# Reading a nanobody interface, change by change

A phenylalanine juts from one helix of the target, a plasmid stabilization protein from the Parcubacteria group, and the starting nanobody rests against it.

Target: MAKYIVLTTSLFDREAGKLAKFHRNITDVLSSVIFVLENDPFNNSRHYDIRKLESVKHGEGQFRIRLGQWRIRYDVEDDKVILYSFRDRKEGY

Starting nanobody: EVQLVESGGGTVQPGGSLRLSCEVSGTSFEIISMGWDRQAPGKQRELVATINGDGETNYADSVKGRFAISRDKDKNTVYLEMNNLKPEDTAVYYCDVRYLDRSRGRFARSWGQGTQVTVSS

This is the structural model for those sequences.
Amino acid sequence: MAKYIVLTTSLFDREAGKLAKFHRNITDVLSSVIFVLENDPFNNSRHYDIRKLESVKHGEGQFRIRLGQWRIRYDVEDDKVILYSFRDRKEGY
Amino acid sequence: EVQLVESGGGTVQPGGSLRLSCEVSGTSFEIISMGWDRQAPGKQRELVATINGDGETNYADSVKGRFAISRDKDKNTVYLEMNNLKPEDTAVYYCDVRYLDRSRGRFARSWGQGTQVTVSS
């Protein structure tokens, strides 16, 4: 079976860059997320923290993967996974 | 930005082997993943293989078991060992690198200029 092709938007690219100024682990997070989404963007394995956001339209990032404090929104179109946003969910001080 | 230097392409007979390499250089960058795409005449570019920072690998189904991707983290170099080559492997192969561009403050992706692989009797 063909693997999925992961693509990014300009917004995603800039958001990742901004986070990297303050967080040294951003490349590790992206490395892991891209690997996961190339193989299992629908979470058929049920190994990942992935949710479909019912209030979000396709094309606007219906899926969210969570890795620790990090959230990435994406859609799946045919054999492509399109990453829309990369956010930090800061909680605490 | 980064510079990509590809090598290792050529012409071989069916069943032959080739080893592609791609060295990434530049300033203020950090590799996220490396890999290879290919484009055969009249076809769309397709993913061949990727390797991430943890050494995890992905392969297209058509090359699984015949191709092996690896990297040398000290040299920022990715390799593709291609064994048991078939005529359908004939394509231009592109080094494909995802990185964090710290000088521009953004995630980025670059492709090499491509190297021809031809498998014919």

That residue is target F35, part of a largely helical site. Numbering is sequential along each chain, not by an antibody scheme. Every structure and binding effect here comes from computation rather than measurement. Each variant is built on, and compared with, the template: the best design so far. Changes are always to the binder, and CDR1 to CDR3 are its binding loops.

## Variant 1

What does I32->L + T50->I do?

Prediction: It ranks worse. In CDR1, leucine keeps target L30 and S31 but loses T27. In CDR2, isoleucine replaces a hydrogen bond to target E38 with simple contact, probably a poor trade beside a carboxylate. Either change could be responsible.

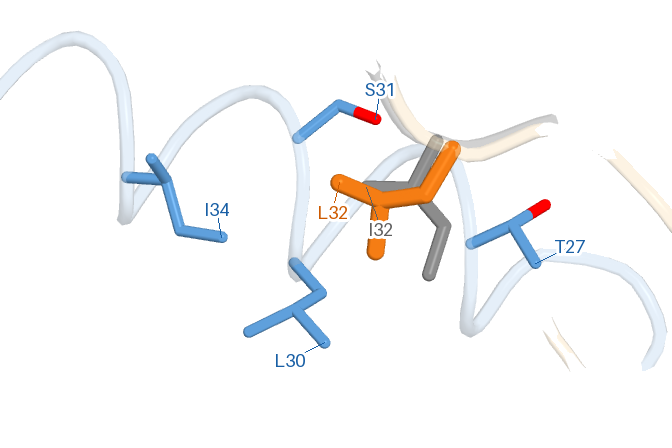
I32->L beside target T27, L30 and S31, with the old side chain gray, the new one orange and target residues blue. The close-ups each come from a single predicted structure, whose polar contacts are dashed; only those that persist from model to model count as bonds in the text.

## Variant 2

How does T57->S + Y59->Q + R106->K fare?

Prediction: The ranking hardly moves, and the template stays. CDR2 positions 57 and 59 only graze target F35 and K3, before and after. In CDR3, lysine preserves arginine's positive charge and its contact with target D13.

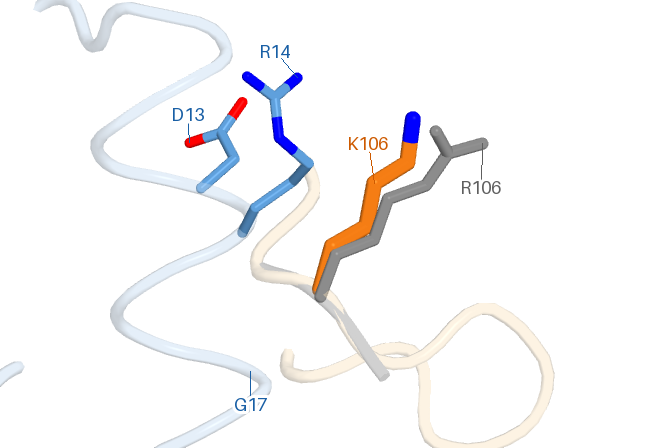
R106->K near target D13, R14 and G17.

## Variant 3

What follows from N52->T + L100->W?

Prediction: It ranks far worse, with no reliable bound arrangement. In the template, N52 in CDR2 hydrogen-bonds to the backbone of target S31, while L100 in CDR3 lies against target A20 and T27. Threonine may fall short, or tryptophan may be too bulky.

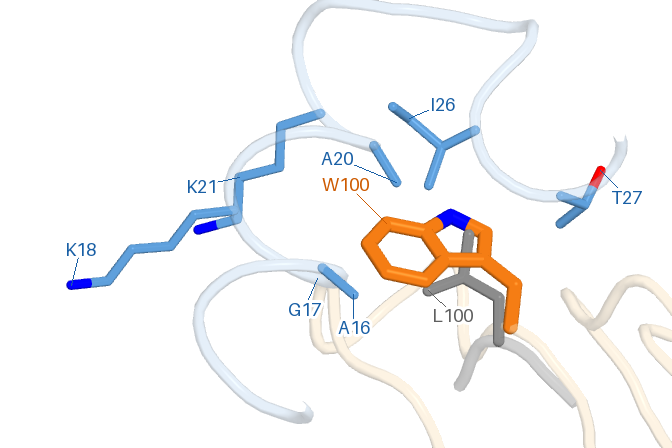
L100->W laid onto the template's pose, near target A20, I26 and T27.

## Variant 4

And E30->P + R106->D?

Prediction: Binding is predicted to be badly impaired, and the binder's placement becomes uncertain. Proline cannot make E30's hydrogen bond from CDR1 to target T27, and aspartate puts negative charge where R106 met the acidic target D13. Both are plausible causes.

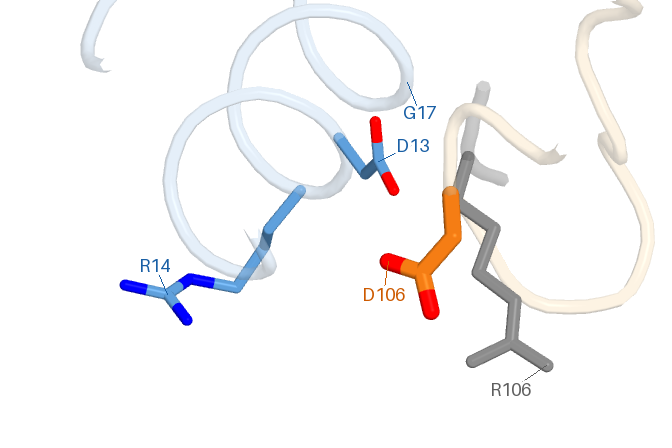
R106->D near target D13, R14 and G17.

## Variant 5

What comes of I32->V + L100->Y?

Prediction: This ranks better and becomes the template. The smaller valine keeps isoleucine's contacts with target T27, L30 and S31. Tyrosine gives up target T27 but retains A20 and hydrogen-bonds to the backbone of G17. Binder F107 gains target A16 and G17 while losing T8. Neither change is tested alone.

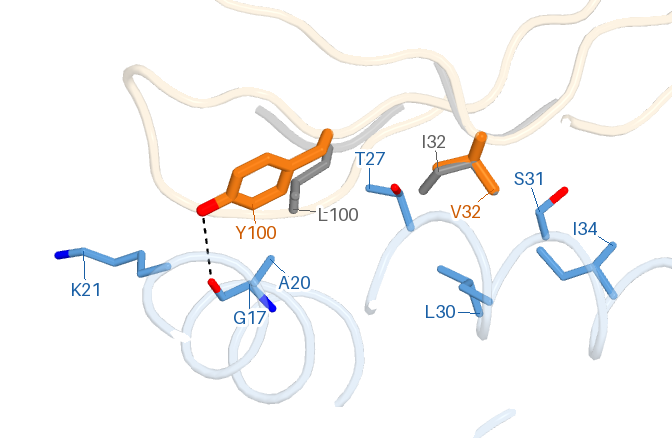
I32->V + L100->Y among target G17, A20, T27, L30 and S31.

## Variant 6

How does Y100->L + G105->D compare?

Prediction: The pair is predicted to improve binding, and is carried forward. The restored leucine loses the bond to target G17 but nestles among A20, I26, T27 and L30, a mostly nonpolar patch. Further along CDR3, glycine only skimmed the target, whereas aspartate forms a salt bridge with target K21. These gains may outweigh hydrogen bonds lost at binder V32 and T50.

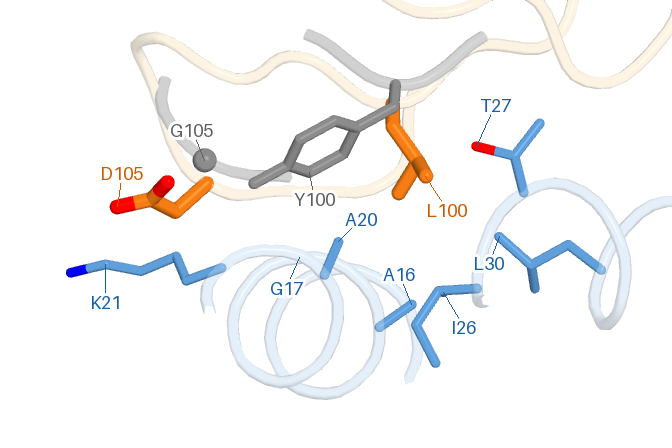
Y100->L + G105->D with target A20, K21, I26, T27 and L30.

## Variant 7

What does E56->R + F107->L do?

Prediction: It ranks about level, so the template stands. CDR2 position 56 leans on target F35 with either charge. In CDR3, leucine loses target T8 and I34 but keeps F12, L30 and the backbone hydrogen bond with D13, which apparently suffices.

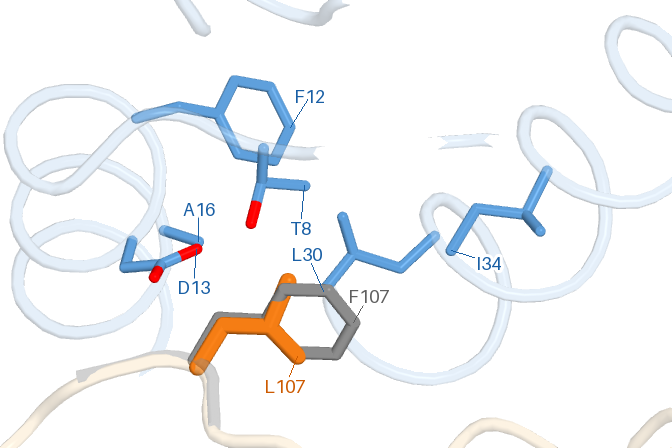
F107->L among target T8, F12, D13, L30 and I34.

## Variant 8

What about V32->I + G53->Y?

Prediction: The variant ranks worse. Isoleucine touches the same target residues as valine. Tyrosine in CDR2 keeps glycine's backbone bond to target S31 and adds contact with T27 and D28. However, binder D54 now sits near the like-charged target D28, and binder L100 loses target I26 and T27. The added bulk may shift the fit.

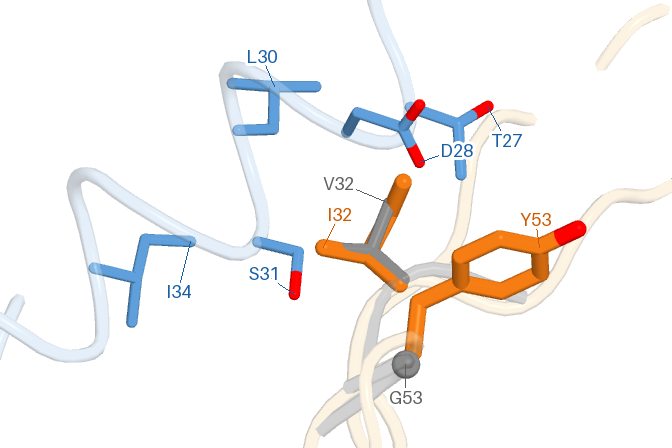
V32->I + G53->Y beside target T27, D28, L30 and S31.

## Variant 9

How does E30->Q + N58->W + D105->W fare?

Prediction: These changes are predicted to impair binding. Glutamine touches target T27 without the hydrogen bond. In CDR2, W58 keeps a bond to target N39 and meets K3, but loses the E38 bond and contact with F35. W105 lies against target A20 and K21 with no salt bridge. Extra bulk seems a poor substitute for these polar partnerships.

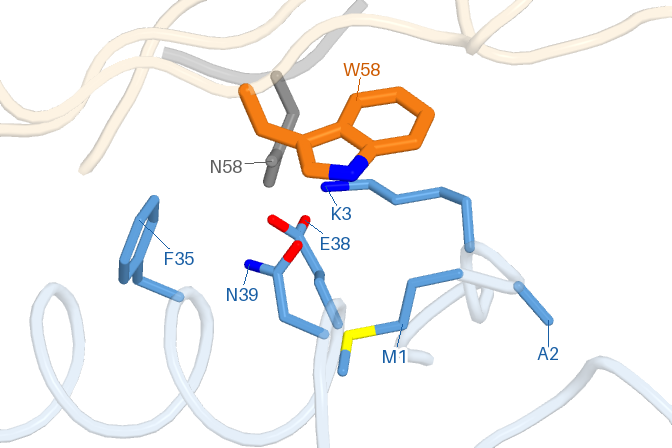
N58->W near target K3, F35, E38 and N39.

## Variant 10

What follows from E56->R + R102->F?

Prediction: The ranking is essentially unchanged, and neither change is kept. Arginine again rests on target F35. In CDR3, phenylalanine loses R102's hydrogen bond to the backbone of target A20 and scarcely reaches that residue. A salt bridge between binder R98 and target E38 may compensate.

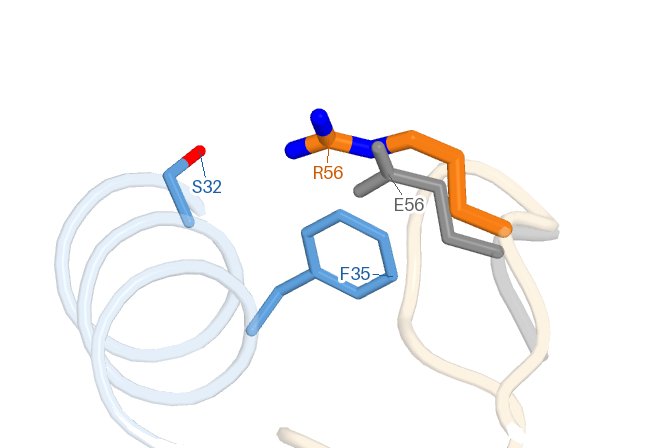
E56->R beside target S32 and F35.

## Variant 11

And N52->S + F107->H?

Prediction: This pair ranks far worse and yields no dependable pose. Serine shortens the side chain that hydrogen-bonded to target S31. Histidine brings a polar ring to where F107 met target F12, L30 and I34, probably a poor match for those greasy neighbours.

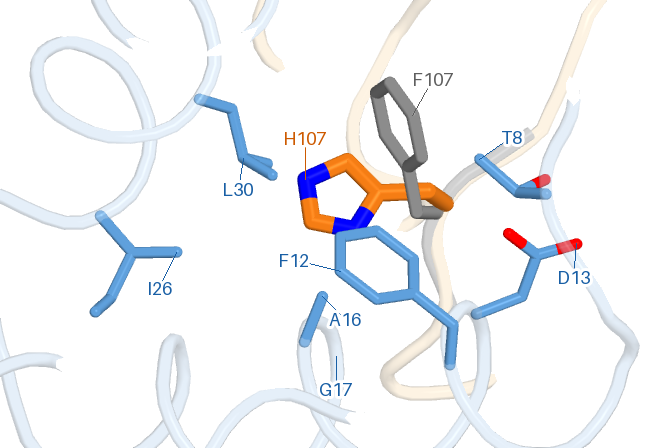
F107->H laid onto the template's pose, near target F12, D13 and L30.

## Variant 12

What comes of G53->M + R102->L + D105->R?

Prediction: It ranks worse. Methionine keeps the backbone bond to target S31, while leucine loses the one to target A20. Arginine at 105 touches target G17 but faces K21 with a like charge instead of a salt bridge. That repulsion is the likeliest cause, since variant 10 tolerates losing R102.

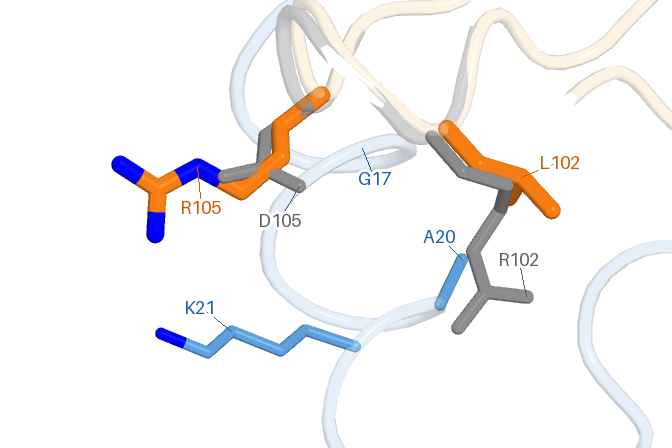
D105->R + R102->L near target G17, A20 and K21.

## Variant 13

How does L100->E + F107->L compare?

Prediction: Binding is predicted to be severely impaired, with no trustworthy placement. Because L107 is tolerated in variant 7, suspicion falls on glutamate, which would push a charge into the patch around target A20, I26 and L30.

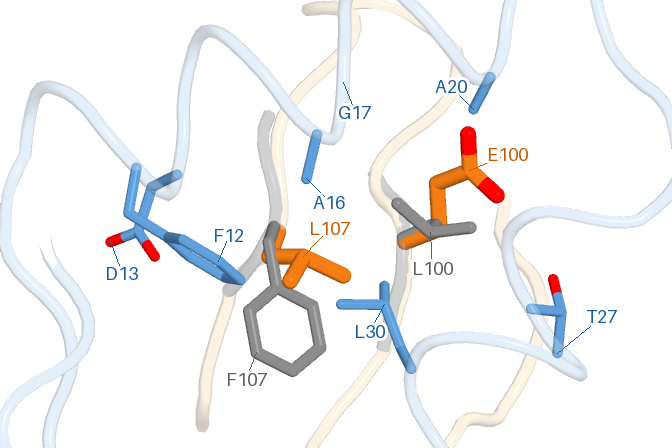
F107->L + L100->E laid onto the template's pose, near target F12, A20 and L30.

## Variant 14

What does R102->Y + F107->L do?

Prediction: It roughly ties with the template, which remains. Tyrosine touches target A20 without arginine's hydrogen bond, and leucine again holds target F12, D13 and L30. Both positions seem to allow some latitude.

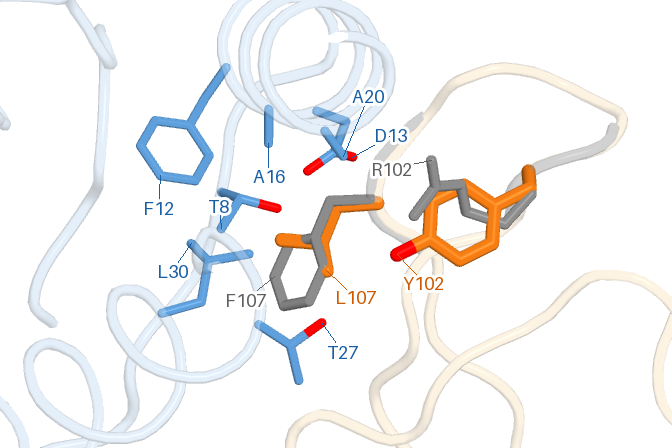
F107->L + R102->Y with target F12, D13, A20 and L30.

## Variant 15

What about R106->N + F107->H?

Prediction: The result ranks far worse, and no convincing complex emerges. R106 only brushes target D13, R14 and G17 in the template, whereas F107 is well engaged. Histidine, shared with variant 11, is the stronger suspect, though losing R106's charge could contribute.

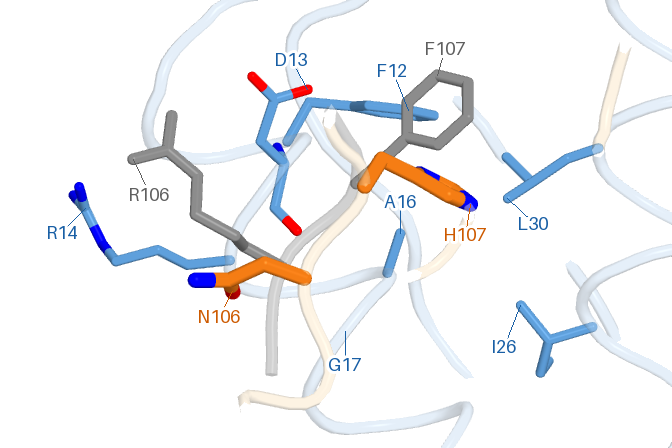
F107->H + R106->N laid onto the template's pose, near target F12, D13, R14 and L30.

## Variant 16

How does L100->W + D105->S fare?

Prediction: The changes are predicted to impair binding greatly, leaving the pose unresolved. Serine cannot form a salt bridge with target K21, but earlier templates manage without one. As in variant 3, tryptophan may overcrowd a spot that accepts leucine or tyrosine.

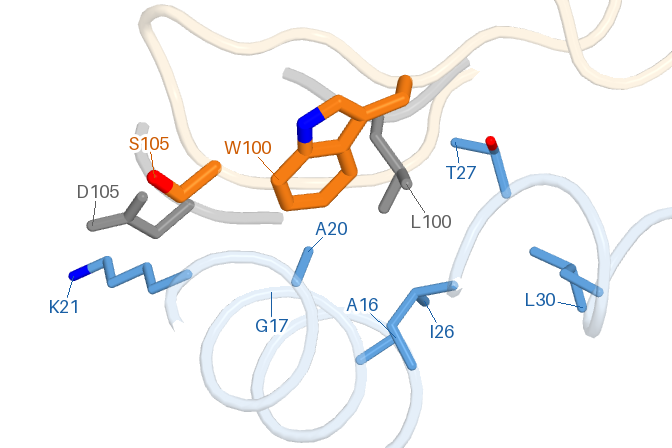
L100->W + D105->S near target A20, K21, I26 and T27.

## Variant 17

What follows from T50->P + N52->F + R102->F?

Prediction: This ranks better and becomes the template. F52 trades a hydrogen bond to target S31 for contact with S31, I34 and F35, a surface suited to an aromatic ring. P50, like the threonine before it, hardly reaches target E38, and F102 only skims target A20. Binder R98 gains a salt bridge with target E38, and binder V32 and R109 regain bonds to target S31 and V6. F52 is the likeliest contributor, but is not isolated.

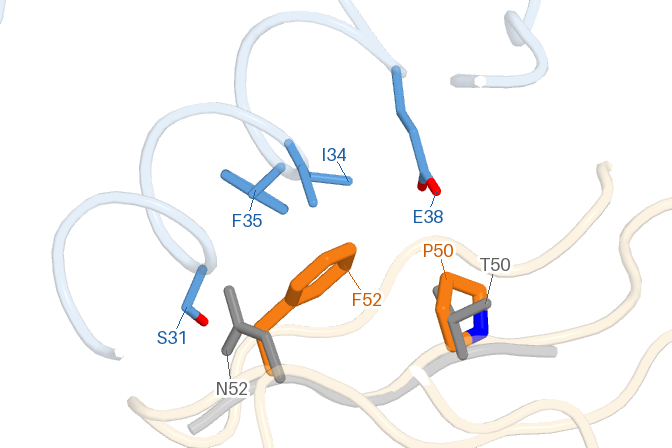
N52->F + T50->P beside target S31, I34, F35 and E38.

## What this target wants

Variant 17 is the best design overall. It ranks far better than the start, has a confidently predicted interface, and carries I32->V + T50->P + N52->F + R102->F + G105->D.

Final nanobody: EVQLVESGGGTVQPGGSLRLSCEVSGTSFEIVSMGWDRQAPGKQRELVAPIFGDGETNYADSVKGRFAISRDKDKNTVYLEMNNLKPEDTAVYYCDVRYLDFSRDRFARSWGQGTQVTVSS

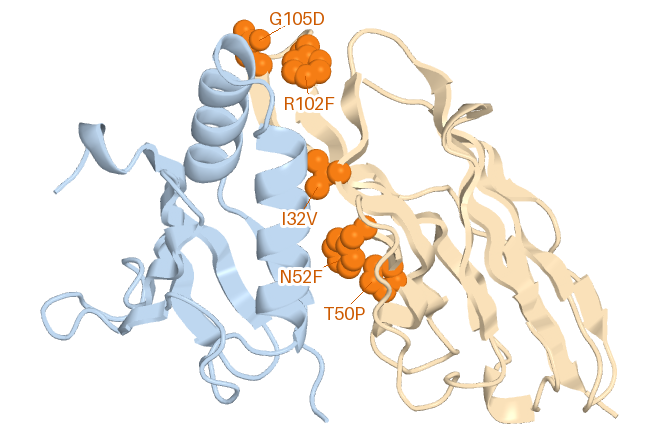
The final complex, with the target pale blue, the binder pale orange and side chains that differ from the start as orange spheres.

The predictions favor hydrophobic side chains of the right size: valine at binder position 32 against target L30, phenylalanine at 52 against target I34 and F35, leucine at 100 beside target A20 and I26, and phenylalanine or leucine at 107 against target F12 and L30.

Around these, they favor polar partners: binder D105 for target K21, binder N58 and R98 for target E38, and binder E30 for target T27. Binder positions 56 and 102 appear permissive.

Within the binder, they argue against tryptophan or glutamate at 100, histidine at 107 and positive charge at 105, and less firmly against bulk at 53 or 58 and negative charge at 106. Each of these lessons is inferred from changes made in combination.